Editing an antibody against the sulfur carrier protein ThiS

A phenylalanine stands just ahead of the glycine-rich tail of ThiS, a sulfur carrier protein from Bacilli and our target. The site also includes valines and glutamates on the strands, and an asparagine-glycine turn near the start of the chain. The binder is an antibody Fv, made of heavy-chain and light-chain variable domains.

Target sequence: MKLIINGAEREVDGVQTIADVVAHFGLAGKPLVVEADGAVLTAEQWETADVHANMQIELVHFVGGG

Starting antibody: VH: EVQLVESGGGLVQPGGSLRLSCAASGFNFEYRSFNWVRQAPGKGLEWVGQIGNGLVSYTTHYAESVKGRFTISRDDSKNSLYLQMNSLKTEDTAVYYCARWSGLFGVLDYWGQGTTVTVSS VL: DIVMTQTPLSLSVTPGQPASISCKSSQSLVDSNGKTLLNWVLQKPGQSPQRLIYEASSRFSGVPDRFSGSGSGTDFTLKISRVEAEDVGVYYCMQSLGPPTFGQGTKLEIK

Numbering runs sequentially along each chain, not by an antibody convention. Every structure and every verdict on binding here is computed, not measured. Each mutant is built on the best design so far and compared with it.

The first mutant carries light-chain N33D, in CDR-L1. Once this edit is made, the antibody is predicted to grip the target about as tightly as the starting design does. The asparagine only grazes target K30, whereas the aspartate forms a salt bridge with it. Heavy-chain N28 also picks up contacts with target G38 and V40. The new charge pair may only just repay the cost of shedding water. The edit is not kept.

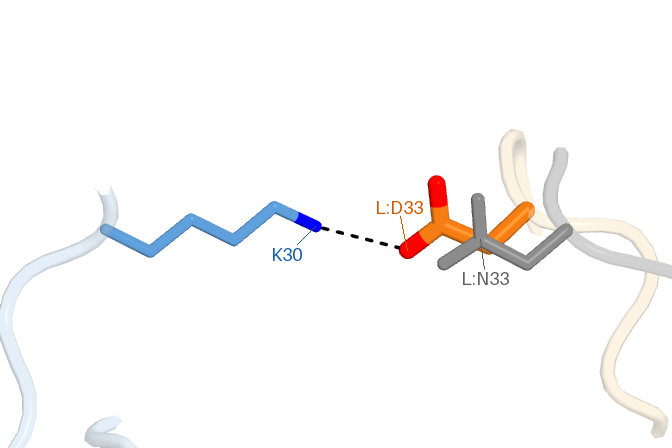
Light-chain N33D beside target K30, with the old side chain gray, the new one orange and the target blue. Throughout, dashed lines are the polar contacts of just the one model drawn; the description keeps to bonds found in a majority of the models.

The next mutant combines heavy-chain N28D in CDR-H1 with heavy-chain F105A in CDR-H3. Its modelled complex is likely looser than the starting one. The asparagine hydrogen-bonds to target E35, and the phenylalanine rests against target I5, N6 and A8. The mutant cannot be placed reliably, so its contacts are unknown. An aspartate could repel the glutamate, and an alanine could leave a gap, but the pair does not separate these effects. Both edits are dropped.

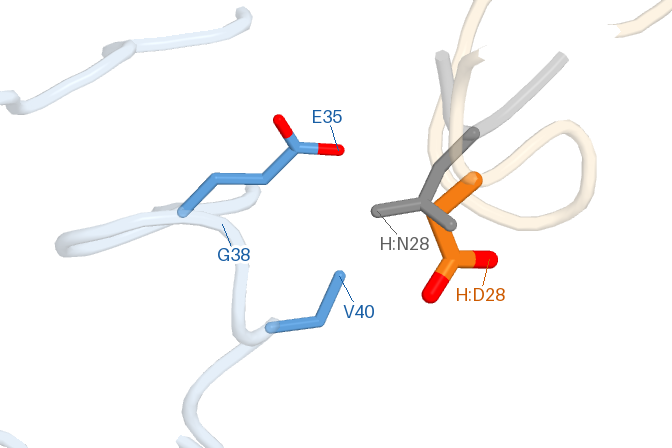
Heavy-chain N28D with target E35, G38 and V40.

Now consider heavy-chain Y31L, in CDR-H1. Once it is in the sequence, affinity is expected to be lower. The tyrosine lies against target V33 and V40, and no dependable structure emerges for the leucine. Leucine is hydrophobic enough for valines, but its shorter, branched shape may cover them less well than a flat ring. The tyrosine stays.

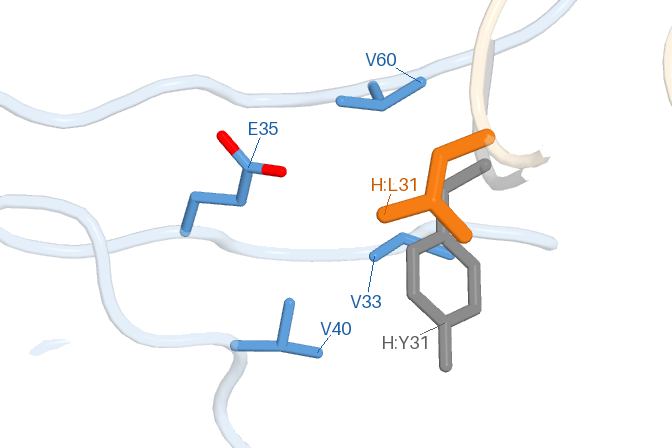
Heavy-chain Y31L with target V33, E35, V40 and V60.

As for heavy-chain Y31M, the antibody ends up binding worse in the prediction. Methionine is more flexible than leucine, yet its position relative to target V33 and V40 is also uncertain. Together, these mutants suggest that the valine patch favors something about tyrosine beyond hydrophobicity, perhaps its broad, rigid face. The starting design remains the best so far.

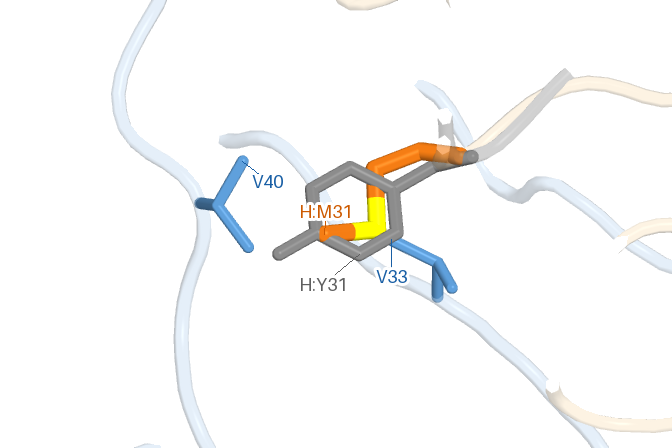
Heavy-chain Y31M with target V33 and V40.

For the mutant with heavy-chain N28H and S102N, the predicted strength of binding grows. In CDR-H1, the histidine gives up the asparagine's hydrogen bond to target E35, but lies against E35 and V40 and bonds to the backbone of target G38. In CDR-H3, the serine uses its own backbone to bond to target N6, while the new asparagine nestles against that residue and bonds to both its backbone and its side chain.

Elsewhere, heavy-chain R100 gains a salt bridge with target E58, heavy-chain S33 loses touch with target F62, and heavy-chain F105 leaves target I5. The larger polar side chains plausibly fit the surface more closely, though neither can be credited alone. Both edits are carried forward.

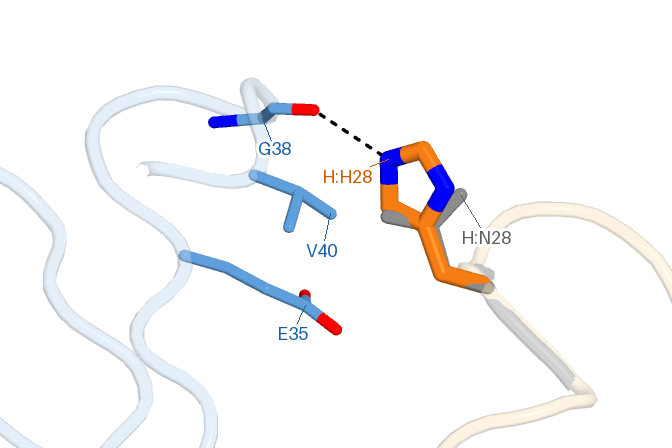
Heavy-chain N28H with target E35, G38 and V40.

Next come heavy-chain R32G in CDR-H1 and light-chain F60V in CDR-L2. Once they are made, the antibody is predicted to grip the target far more loosely than the best design so far. The arginine forms salt bridges with target E35 and E58 and leans on target V60, while the phenylalanine covers target G7. The mutant's arrangement is unresolved. Lost charge pairing, a floppier loop and poorer cover of the turn could all contribute, and neither edit is kept.

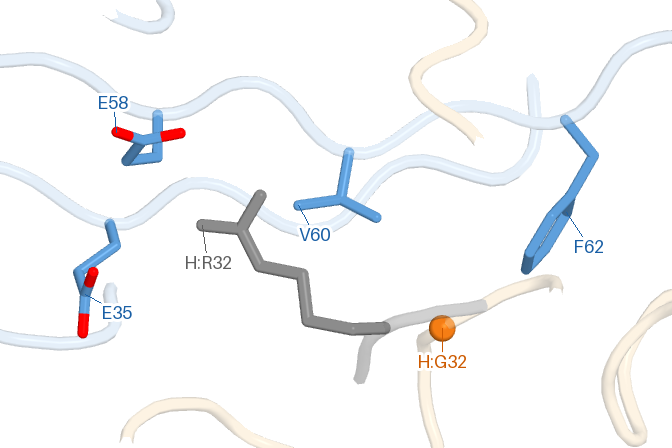
Heavy-chain R32G with target E35, E58, V60 and F62.

With heavy-chain F105Q, the computed complex is likely looser than that of the best design so far. The phenylalanine sits against target N6 and A8, and there is no trustworthy picture of where the glutamine goes. A flexible, polar amide is probably a poor substitute for a ring laid across this turn. The edit is set aside.

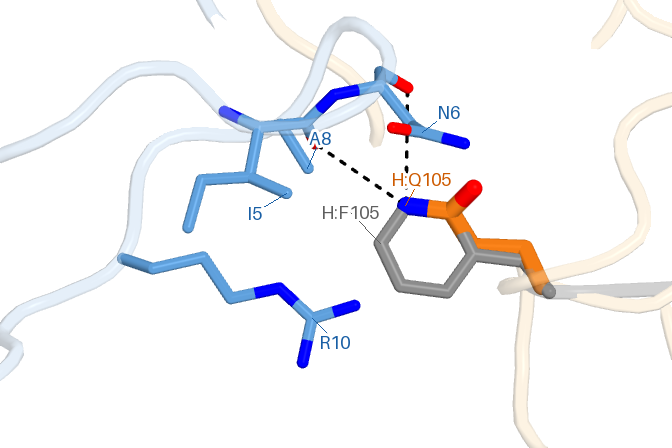
Heavy-chain F105Q with target I5, N6, A8 and R10.

Another mutant pairs heavy-chain Y31M with light-chain R59E, in CDR-L2. Once both are in the sequence, predicted affinity is lower. The tyrosine that meets target V33 and V40 is gone, as is an arginine that merely brushes target A8, and the new contacts cannot be assigned. The methionine was unfavorable alone in the starting design and may explain this result too, so we learn little about the charge reversal. Neither edit is retained.

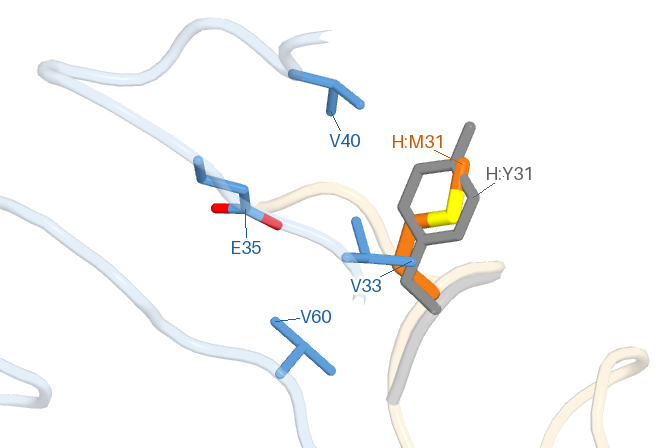
Heavy-chain Y31M with target V33, E35, V40 and V60.

As for heavy-chain L55V, in CDR-H2, the antibody is expected to bind about as well as before. The leucine, which meets target P31 and L32 in the starting model, now rests on target F62, and the valine does likewise. A smaller hydrophobic group seems adequate against this ring but offers no advantage, so the edit is not adopted.

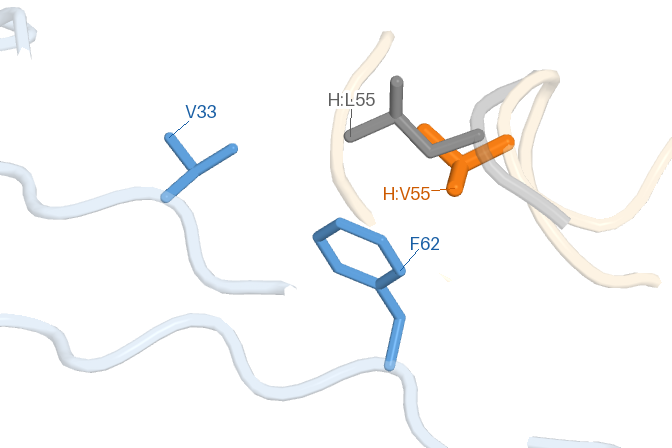
Heavy-chain L55V with target V33 and F62.

For the light-chain F60Y mutant, the computed strength of binding shrinks. Either ring covers target G7, but with tyrosine the salt bridge between heavy-chain R100 and target E58 disappears. The added hydroxyl may shift the fit enough to disturb that pair, which is a reason to look beyond the edited residue. The phenylalanine stays.

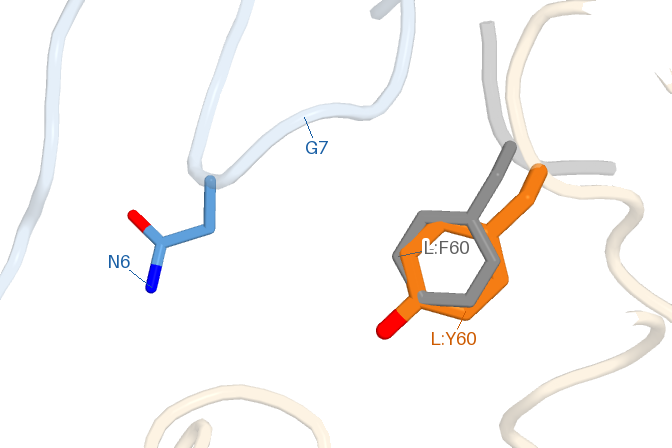
Light-chain F60Y with target N6 and G7.

Once heavy-chain L55M is made, the antibody is predicted to hold the target more tightly than the best design so far does. Methionine touches target F62, just as leucine and valine do, so the contacts alone do not explain the difference. Its unbranched chain and polarizable sulfur may settle more comfortably against the aromatic ring. This edit is carried forward.

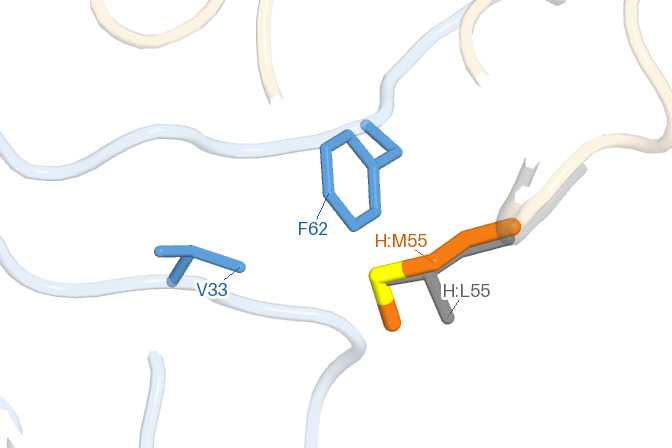
Heavy-chain L55M with target V33 and F62.

The following mutant bears light-chain S61I, in CDR-L2. Its modelled complex is likely tighter than that of the best design so far. The serine's backbone hydrogen-bonds to the backbone of target G7. Isoleucine preserves that bond and adds packing against target I4, G7 and E9. Because the bond uses only backbone atoms, the side chain seems free to grow and bury more surface. The edit is kept.

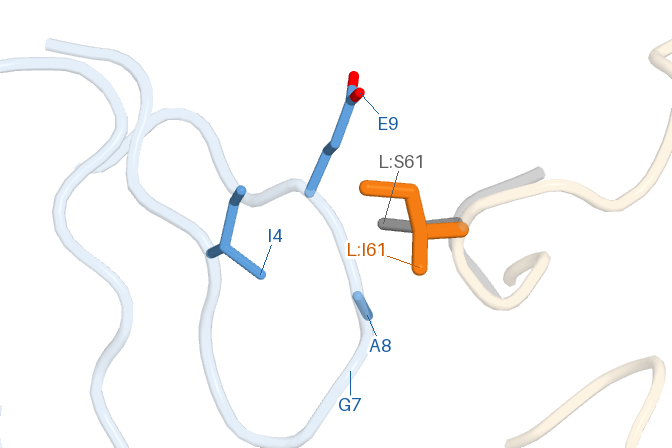
Light-chain S61I with target I4, G7, A8 and E9.

Once heavy-chain V56L is in CDR-H2, affinity is expected to be unchanged. Both valine and leucine lie against target F62, and the extra carbon finds no new partner. The position appears to accept either aliphatic shape, and we continue with valine.

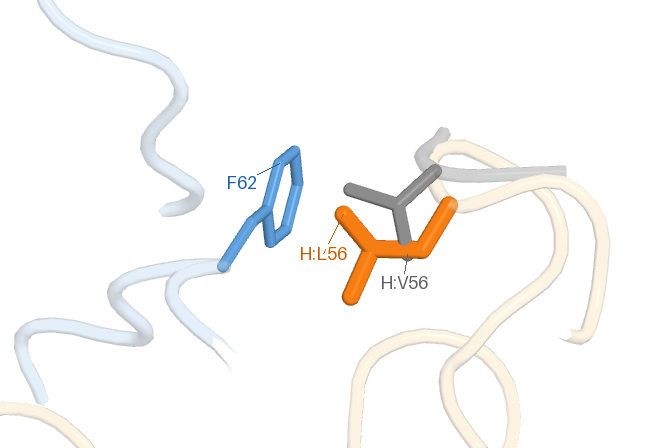
Heavy-chain V56L with target F62.

As for heavy-chain G103S, in CDR-H3, the antibody ends up with about the same predicted binding. The glycine by now only skims target H61, whereas the serine presses against it and hydrogen-bonds to its backbone. That bond may simply replace one to water, or be offset by strain in a loop suited to glycine. The edit is not taken up.

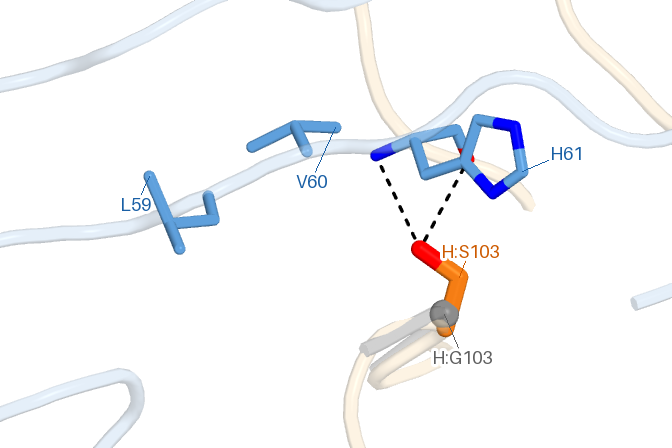
Heavy-chain G103S with target L59, V60 and H61.

For the heavy-chain F105S mutant, the predicted strength of binding shrinks sharply. The ring's packing against target N6 and A8 is lost, and the serine makes only glancing contact with target R10. Light-chain Y54 gains a contact with that same arginine, evidently without making up the loss. As with glutamine, the likely lesson is that this spot needs a large nonpolar surface. The phenylalanine is retained.

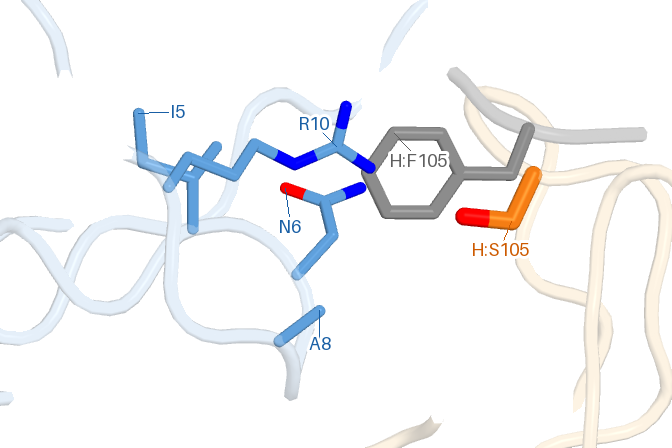
Heavy-chain F105S with target I5, N6, A8 and R10.

Once heavy-chain R32M is made, the antibody is expected to grip more loosely than the best design so far. Methionine maintains the contact with target V60 but cannot reproduce the salt bridges to target E35 and E58. Heavy-chain H28 gains a hydrogen bond to target E35, which is not enough. Since much of the side chain's length survives, the result points to the value of positive charge beside these glutamates. The arginine stays.

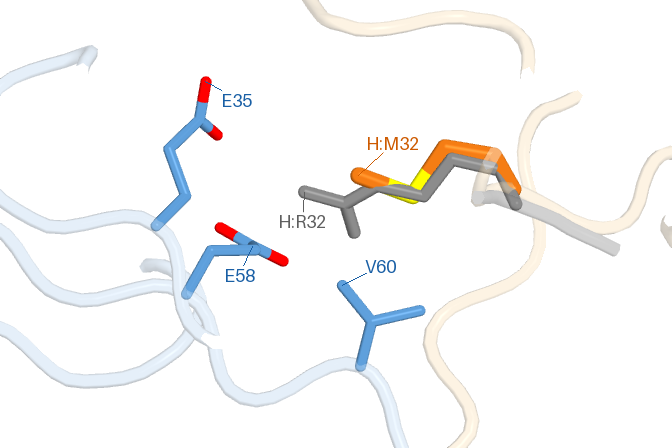
Heavy-chain R32M with target E35, E58 and V60.

Now take heavy-chain S33T in CDR-H1 together with heavy-chain G52Q in CDR-H2. The predicted complex is likely tighter than that of the best design so far. Neither the serine nor the threonine touches the target consistently. The glycine does not either, and its glutamine replacement just reaches target V63 and G64. These contacts do not explain the gain. The added bulk might steady the antibody's loops, but we cannot tell which edit matters. Both are carried forward.

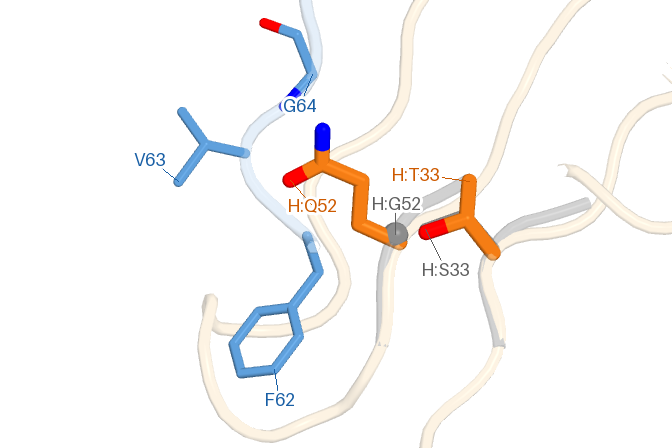
Heavy-chain G52Q and S33T with target F62, V63 and G64.

With heavy-chain V56Y in the sequence, computed affinity is lower. The tyrosine keeps the valine's contact with target F62 and extends to target V63, while heavy-chain R32 stops packing against target E58. Since leucine is tolerated here, the bulkier ring may exceed the available room and nudge the target out of position. The edit is dropped.

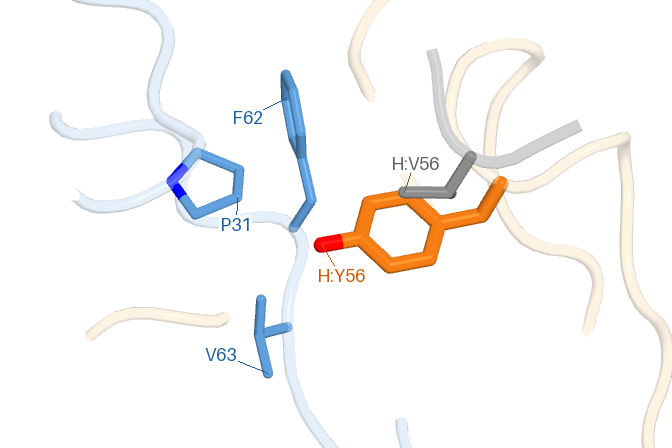
Heavy-chain V56Y with target P31, F62 and V63.

The best design overall carries heavy-chain N28H, S33T, G52Q, L55M and S102N, plus light-chain S61I. It is predicted to bind far better than the starting antibody, and its interface is modelled with confidence.

Final antibody: VH: EVQLVESGGGLVQPGGSLRLSCAASGFHFEYRTFNWVRQAPGKGLEWVGQIQNGMVSYTTHYAESVKGRFTISRDDSKNSLYLQMNSLKTEDTAVYYCARWNGLFGVLDYWGQGTTVTVSS VL: DIVMTQTPLSLSVTPGQPASISCKSSQSLVDSNGKTLLNWVLQKPGQSPQRLIYEASSRFIGVPDRFSGSGSGTDFTLKISRVEAEDVGVYYCMQSLGPPTFGQGTKLEIK

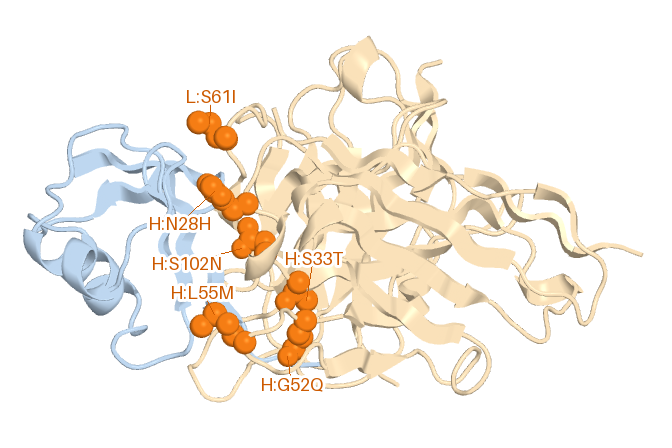
The whole final complex, with the target pale blue, the antibody pale orange and the side chains that differ from the start as orange spheres.

On the target's strands, the predictions favor positive charge beside acids and a ring over valines. Heavy-chain R32 pairs with target E35 and E58, heavy-chain R100 joins it at the latter, and heavy-chain Y31 covers target V33 and V40. Around the target's N6 to A8 turn, they favor substantial nonpolar side chains: heavy-chain F105 and light-chain F60 and I61. Heavy-chain L104 also packs here, reaching target F25 and L59, but is untested.

Against target F62, the models prefer methionine at heavy-chain position 55 and a modest aliphatic residue at 56. Heavy-chain H28 and N102, which hydrogen-bond to the target's backbone, are favored as a pair, as are heavy-chain T33 and Q52, for less clear reasons.

The predictions argue against removing the charge at heavy-chain 32, giving up the rings at heavy-chain 31 and 105, or placing tyrosine at heavy-chain 56 or light-chain 60. An extra salt bridge or hydrogen bond does not by itself raise predicted affinity, so judge each new contact alongside what happens to the rest of the interface.